Mutating a minibinder against a DUF2299 domain-containing protein

The site posed a problem of mixed chemistry: exposed aromatic and proline rings, which suit nonpolar partners, lay among arginines and lysines, which suit acids. The target was a DUF2299 domain-containing protein from a Candidatus Bathyarchaeota archaeon, and the starting binder had 65 residues, with two helices joined by an acidic loop. Every structure and binding outcome here was computed, not measured.

Target: MGSDSEEVKRLAELKARLHRKLEALREEAETIESIISIIDSILVTKSFKTAEVPRPTATPTVEAKPEEFMGQVFQLKASDGTLLARMYATDEEVRVVVEPDLNLYLSTPPFQSFLVNRILKAMEAKDRELVSSGQIPPERAFSFDVKVEGDVVKEIYVRNYRDKRRLRELRTSIRWTLEKMYEKQRI

Starting binder: QLKFKNKKEAREFEAFLERMFDRAFRENPFEFPDDDDDEEDEYRFERFHDRVYNRAEEIFRRLNQ

The two are predicted to dock like this:
Amino acid sequence: MGSDSEEVKRLAELKARLHRKLEALREEAETIESIISIIDSILVTKSFKTAEVPRPTATPTVEAKPEEFMGQVFQLKASDGTLLARMYATDEEVRVVVEPDLNLYLSTPPFQSFLVNRILKAMEAKDRELVSSGQIPPERAFSFDVKVEGDVVKEIYVRNYRDKRRLRELRTSIRWTLEKMYEKQRI
Amino acid sequence: QLKFKNKKEAREFEAFLERMFDRAFRENPFEFPDDDDDEEDEYRFERFHDRVYNRAEEIFRRLNQ
Repeated sequence: MGSDSEEVKRLAELKARLHRKLEALREEAETIESIISIIDSILVTKSFKTAEVPRPTATPTVEAKPEEFMGQVFQLKASDGTLLARMYATDEEVRVVVEPDLNLYLSTPPFQSFLVNRILKAMEAKDRELVSSGQIPPERAFSFDVKVEGDVVKEIYVRNYRDKRRLRELRTSIRWTLEKMYEKQRI
Repeated sequence: QLKFKNKKEAREFEAFLERMFDRAFRENPFEFPDDDDDEEDEYRFERFHDRVYNRAEEIFRRLNQ
């Protein structure tokens, strides 16, 4: 119990200190790896010389009225309960009407980087491939429009989402995107 | 949580965030499964994208200090 007990206690304390240091080093390594990944991404971009940044198609084309709606209505809410938008979904179309009091700007992340470029454009690109291979006719291909007044997003309109999984993905991704935009614009 | 000082900073973060989502999609794309467990699937979706977003914020802040 004497010196053996004290030595075991000292070794346990050393082990605990080394574990904390190891964990801190692991966190730092993750950060550095992430930075390296970003630098690599920037180096690739400079090698290809990006000539233009694609502009979002901000032409509002949505004209349907919700008064005679025949489908499902989803309320898209932030985690604090704030209503962000109403989503009106039929079998083939989705209309998202953003709450006017929020004034969510088109330029607010992650609207462009995620919702437009990752979700909406990916569904559009998938369907272009299906049209090209003859699996669906062009009139059945996914398309979307964003209605903007000034810099403010007013509506998101989707045609030909074609299946339940896409509808669920649209609902979830739009709600998440609007919530993140809302968080960035709240003071 | 990152708040933007001006429109230029917001645009820079947006461009950075786009690269982060592009990388995340190539390395570990999220897809909704075909089963009917909607609550868990939506939760997993949001946590995945929260993780990417929060990592991007942290890195962007460190690179711009």

The first mutant changed glutamine 1 to lysine and phenylalanine 4 to tryptophan near the binder's N-terminus, and glutamate 18 to leucine and arginine 19 to glutamine in helix 1. Benchmarked against the running best, still the starting design, it ranked far lower for predicted binding. Phe4 had rested against target Pro109 and Lys184, and Glu18 against target Ser113. The mutant could not be placed reliably, leaving the cause unresolved.

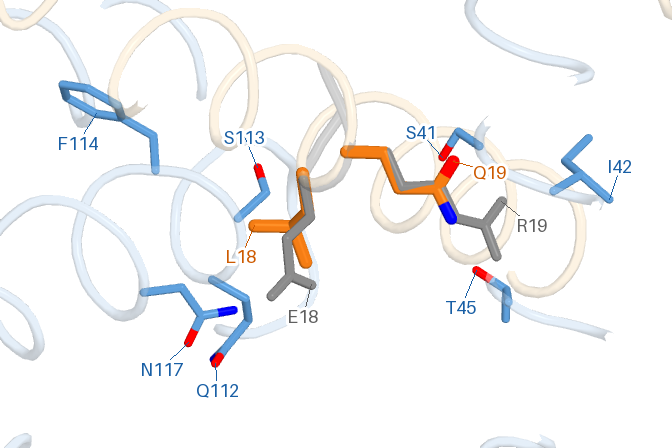
Glutamate 18 to leucine and arginine 19 to glutamine, overlaid on the earlier pose near target Ser113 and Asn117, with old side chains gray, new ones orange and target residues blue. Here and below, any dashes link polar atoms that lie close in one sampled model; the text counts only contacts that most of the models share.

Next came glutamine 1 to serine, aspartate 22 to glutamate in helix 1, and glutamate 46 to isoleucine and tyrosine 53 to histidine in helix 2. On this prediction, they would make binding far weaker. Asp22 and Glu46 had paired with target Arg118 and Arg175, and Tyr53 had covered target Pro110 and Trp176. No dependable pose emerged; losing an acid and shrinking a ring may both have hurt.

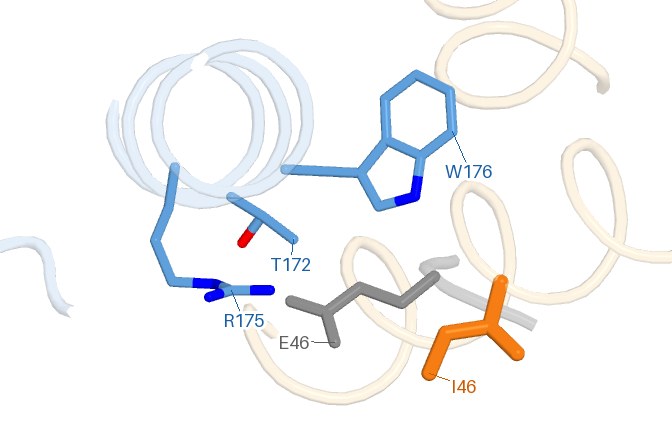
Glutamate 46 to isoleucine, overlaid on the earlier pose beside target Thr172, Arg175 and Trp176.

Phenylalanine 32 to glutamine, in the loop, was paired with glutamate 57 to aspartate in helix 2. Next to the running best, this mutant was predicted to bind far worse. Phe32 had lain across target Arg165, Arg168, Glu169 and Thr172, while Glu57 reached target Lys184. The new pose was uncertain, but glutamine offers less nonpolar surface and aspartate less reach.

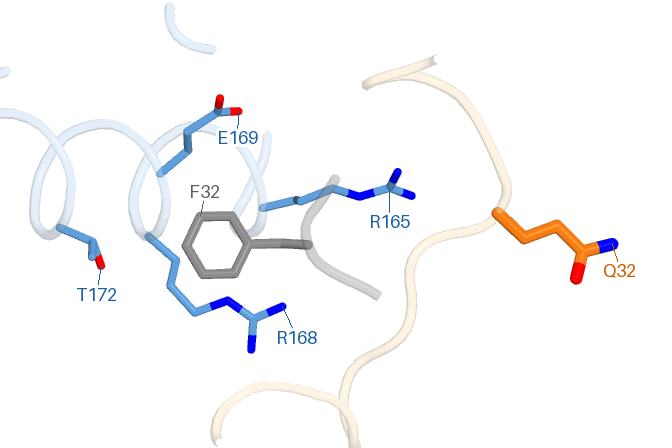
Phenylalanine 32 to glutamine, overlaid on the earlier pose among target Arg165, Arg168, Glu169 and Thr172.

Aspartate 36 to glutamate in the loop and phenylalanine 45 to tyrosine in helix 2 produced tighter predicted binding than the running best. Tyr45 stayed against target Thr172 and Ser173, gave up target Phe114 and hydrogen-bonded to target Glu169. Glu36 made no lasting contact, and in the shifted pose binder Glu42 gained a salt bridge to target Arg168. The hydroxyl seemed the likelier contributor, though it was not tested alone. This became the running best.

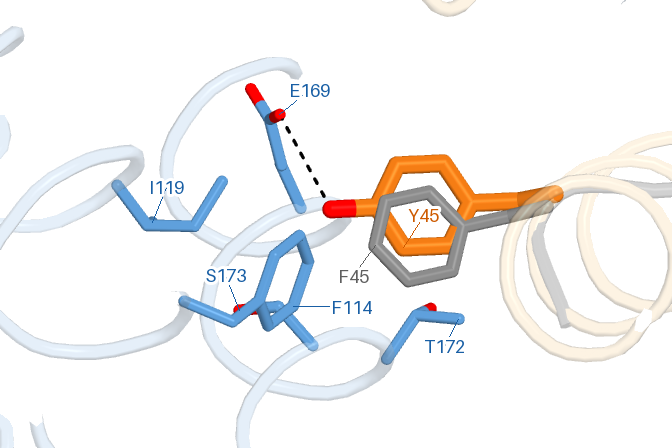
Phenylalanine 45 to tyrosine near target Phe114, Glu169 and Thr172, with the old binder overlaid on the new pose.

In helix 2, a mutant combined glutamate 40 to proline, glutamate 42 to leucine, valine 52 to isoleucine and tyrosine 53 to arginine. It ranked far below the running best for predicted binding. Glu42 had paired with target Arg168 and Arg171, and Tyr53 had lain against target Pro110, Trp176 and Lys180. No reliable pose remained. Proline may have disturbed the helix, or Arg53 may have been repelled by the target's lysine.

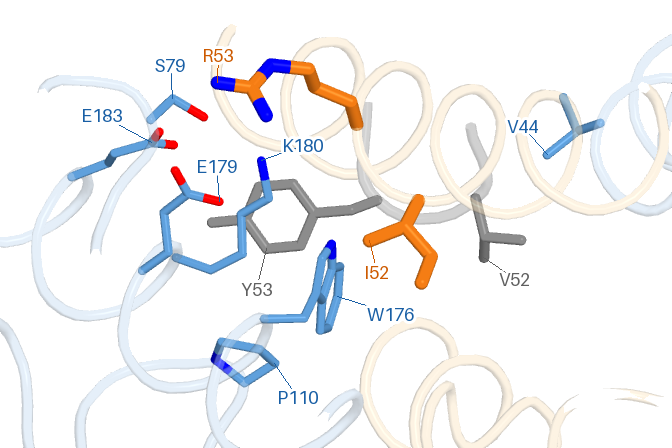
Tyrosine 53 to arginine and valine 52 to isoleucine, overlaid on the earlier pose near target Pro110, Trp176 and Lys180.

Glutamate 18 to tyrosine, alone in helix 1, was predicted to make binding far weaker. The ring still touched target Ser113 and Asn117, but the hydrogen bond to Asn117 disappeared. The binder shifted, separating its Phe21 from target Arg118 and its Phe32 from target Arg165. A bulky ring perhaps fitted this polar spot poorly.

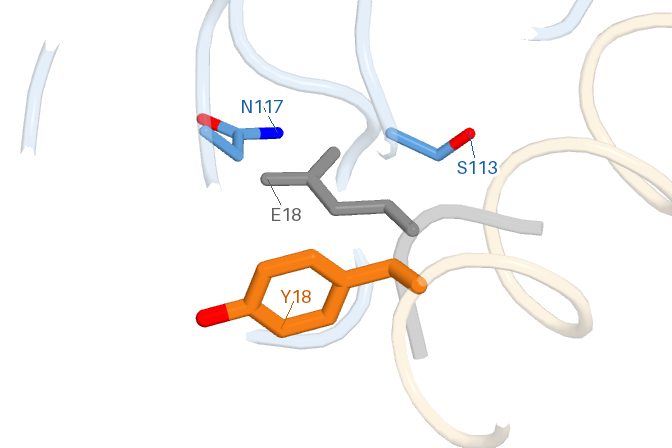
Glutamate 18 to tyrosine beside target Ser113 and Asn117.

With glutamate 39 to aspartate and tyrosine 45 to phenylalanine, both in helix 2, the binder was expected to bind worse than the running best. Position 39 had little contact either way. Phe45 returned to target Phe114 and lost the bond to target Glu169, while the acids around target Arg168 rearranged. This again pointed to the hydroxyl, without isolating it.

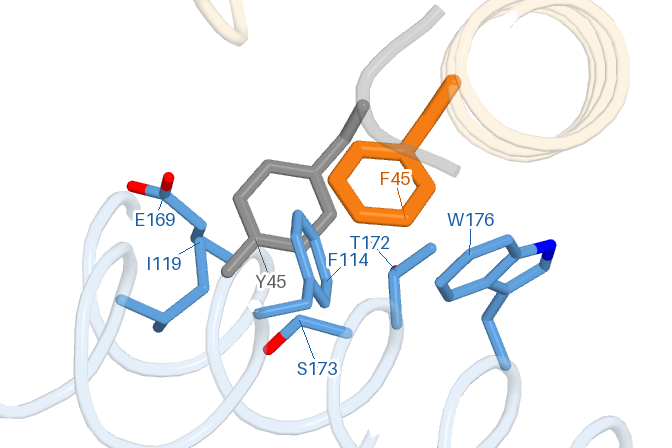
Tyrosine 45 to phenylalanine among target Phe114, Glu169, Thr172 and Ser173.

Alanine 10 to glutamate, in helix 1, produced tighter predicted binding. Alanine had only grazed target Pro109, whereas the longer side chain lay against it, and the adjusted pose let binder Asp37 pair with target Arg171. Either contact could have explained the gain. Glu10 joined the running best.

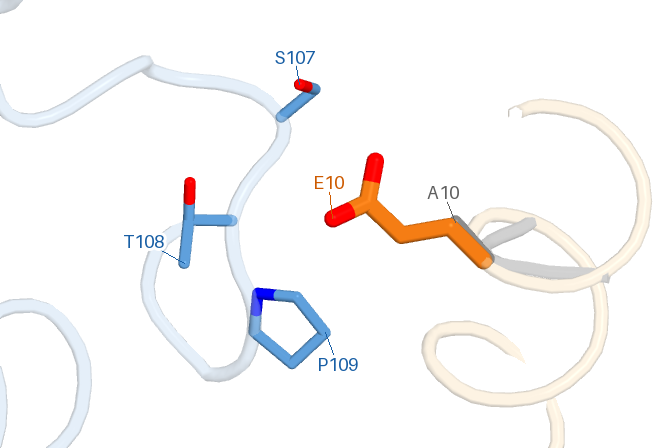
Alanine 10 to glutamate near target Ser107, Thr108 and Pro109, with the old binder overlaid on the new pose.

The glutamate 18 to serine mutant ranked about equally with the running best for predicted binding. Serine kept contact with target Ser113 but let go of target Asn117. That hydrogen bond therefore seemed dispensable, making bulk the more plausible trouble with tyrosine. The running best was unchanged.

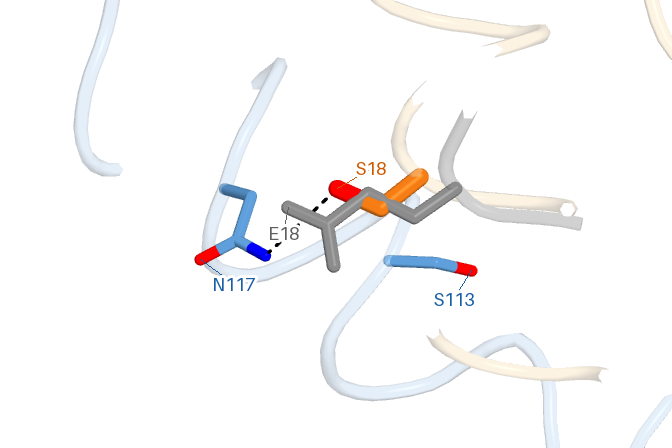
Glutamate 18 to serine beside target Ser113 and Asn117.

Phenylalanine 21 to proline and phenylalanine 25 to tryptophan in helix 1 came with aspartate 35 to leucine in the loop and aspartate 50 to glutamate in helix 2. On this prediction, binding would be far weaker. Phe21 had contacted target Phe114, Arg118 and Trp176, and Phe25 the same arginine. No convincing pose was found. Proline was the leading suspect, since it removes an aromatic ring and tends to break helices.

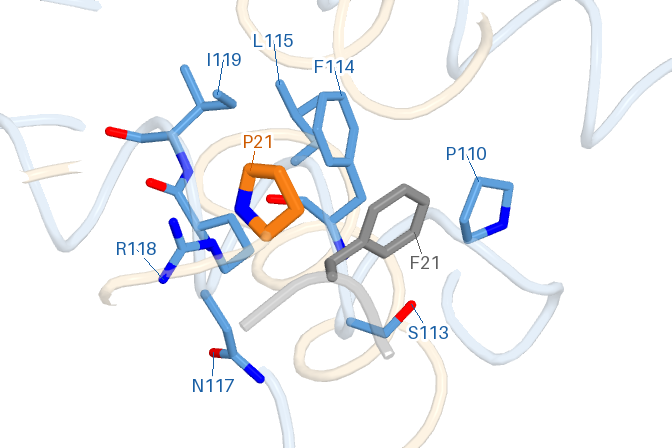
Phenylalanine 21 to proline, overlaid on the earlier pose near target Phe114 and Arg118.

Another mutant joined lysine 7 to proline and glutamate 18 to serine in helix 1 with glutamate 42 to valine and histidine 49 to leucine in helix 2. Next to the running best, it was predicted to bind better. Leu49 took over histidine's place against target Phe114 and Trp176, and binder Phe25 now also reached Phe114. Val42 surrendered the salt bridges to target Arg168 and Arg171, Ser18 touched only target Ser113, and Pro7 stayed off the interface. A more nonpolar centre may have outweighed the lost charges, though no mutation could be credited alone. All four were carried forward.

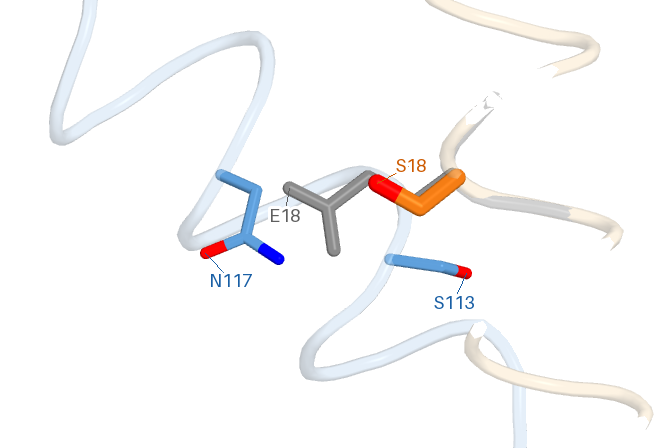
Glutamate 18 to serine beside target Ser113 and Asn117, with the old binder overlaid on the new pose.

Alanine 15 to lysine in helix 1, asparagine 28 to phenylalanine and proline 33 to threonine in the loop, and valine 52 to threonine in helix 2 produced roughly equivalent predicted binding. Position 33 bonded to target Arg168 through its backbone, which threonine preserved, and the other new residues made no persistent contact. None was kept.

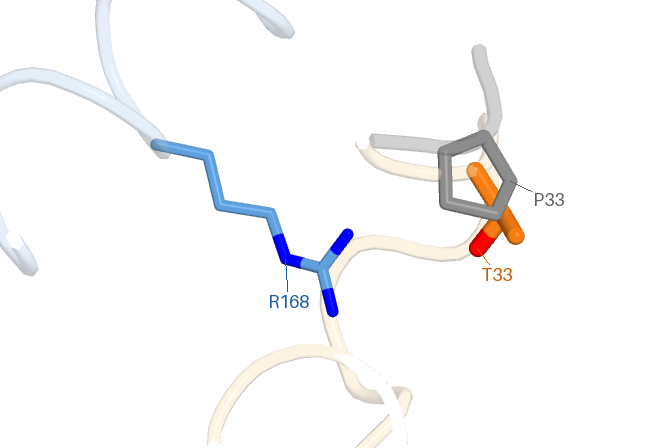
Proline 33 to threonine beside target Arg168, with the old binder overlaid on the new pose.

A mutant carrying glutamine 1 to serine, glutamate 14 to asparagine in helix 1, and phenylalanine 48 to tyrosine and leucine 63 to glutamate in helix 2 ranked about level for predicted binding. Asn14 kept target Pro109 and the hydrogen bond to Ser113, trading bonds to the target backbone at Gln112 and Ser113 for one at Ser107. Polar bonding apparently mattered more here than charge. The other positions hardly met the target, and the running best stood.

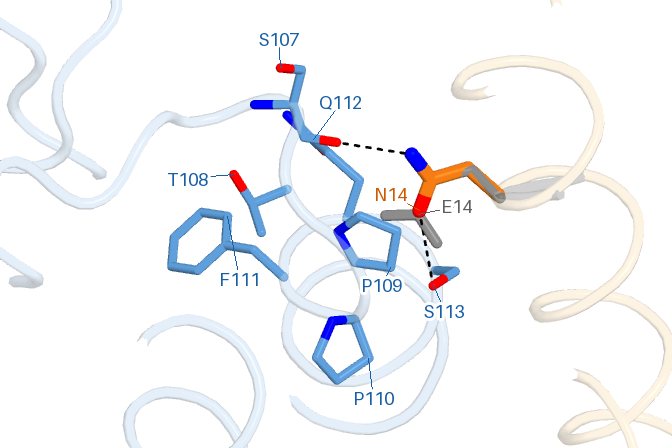
Glutamate 14 to asparagine near target Ser107, Pro109, Gln112 and Ser113.

Aspartate 50 to serine, in helix 2, was predicted to make binding little different. Serine retained the hydrogen bond to target Trp176 but lost the salt bridge to target Lys180, suggesting that the charge was expendable. Asp50 stayed.

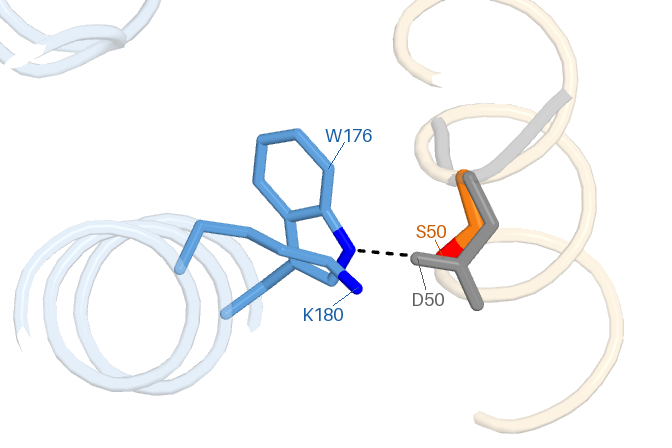
Aspartate 50 to serine beside target Trp176 and Lys180.

With phenylalanine 13 to tyrosine in helix 1, plus aspartate 50 to isoleucine, phenylalanine 60 to leucine and leucine 63 to isoleucine in helix 2, the binder was expected to bind far worse. Tyr13 still met target Pro109, and Ile50 touched target Trp176 but could not hydrogen-bond to it. Binder Leu2 and Phe4 also came away from the target. The lost bond may have mattered, as may altered internal packing at positions 60 and 63, which lay off the interface.

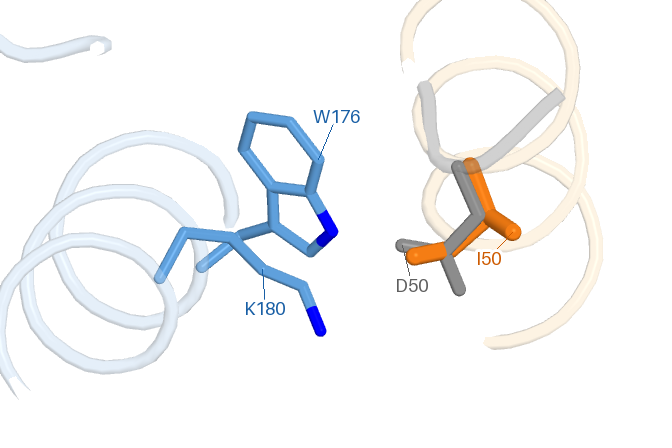
Aspartate 50 to isoleucine beside target Trp176 and Lys180, with the old binder overlaid on the new pose.

Arginine 44 to leucine, leucine 49 to phenylalanine, aspartate 50 to lysine and valine 52 to threonine, all in helix 2, produced far looser predicted binding. Positions 44 and 52 had been clear of the target, and the mutant had no trustworthy pose. Phe49 might have crowded target Phe114 and Trp176, while Lys50 would have put a positive charge near target Lys180.

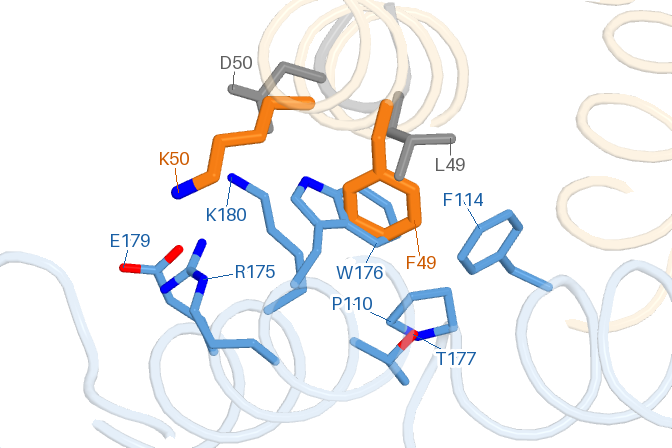
Leucine 49 to phenylalanine and aspartate 50 to lysine, overlaid on the earlier pose near target Phe114, Trp176 and Lys180.

The overall best carried Pro7, Glu10, Ser18, Glu36, Val42, Tyr45 and Leu49. It ranked far above the starting design for predicted binding, with a confidently modelled interface.

Final binder: QLKFKNPKEEREFEAFLSRMFDRAFRENPFEFPDDEDDEEDVYRYERFLDRVYNRAEEIFRRLNQ

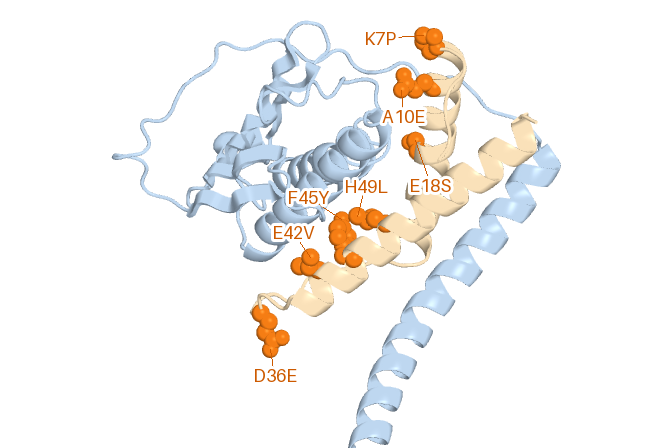
The final complex, with the target pale blue, the binder pale orange and side chains that differ from the start as orange spheres.

The predictions favored a nonpolar centre, with binder Phe21, Phe25, Leu49 and Tyr53 covering the target's Pro110, Phe114 and Trp176 patch. Binder Phe4, Glu10, Phe13 and Glu14 gathered around target Pro109, while binder Phe32 and Tyr45 lay against target Thr172. Tyrosine was preferred at 45, although its bond to target Glu169 was absent from the final model. Around the edge, binder Asp22, Glu46, Glu57 and the acidic loop met the target's arginines and Lys184, but the charges at 18, 42 and 50 appeared dispensable. Positions 14 and 50 suited hydrogen-bonding side chains. The predictions disfavored a bulky ring at 18 and, less certainly because other mutations came along, proline at 21, loss of the rings at 32 or 53, and positive charge facing target Lys180.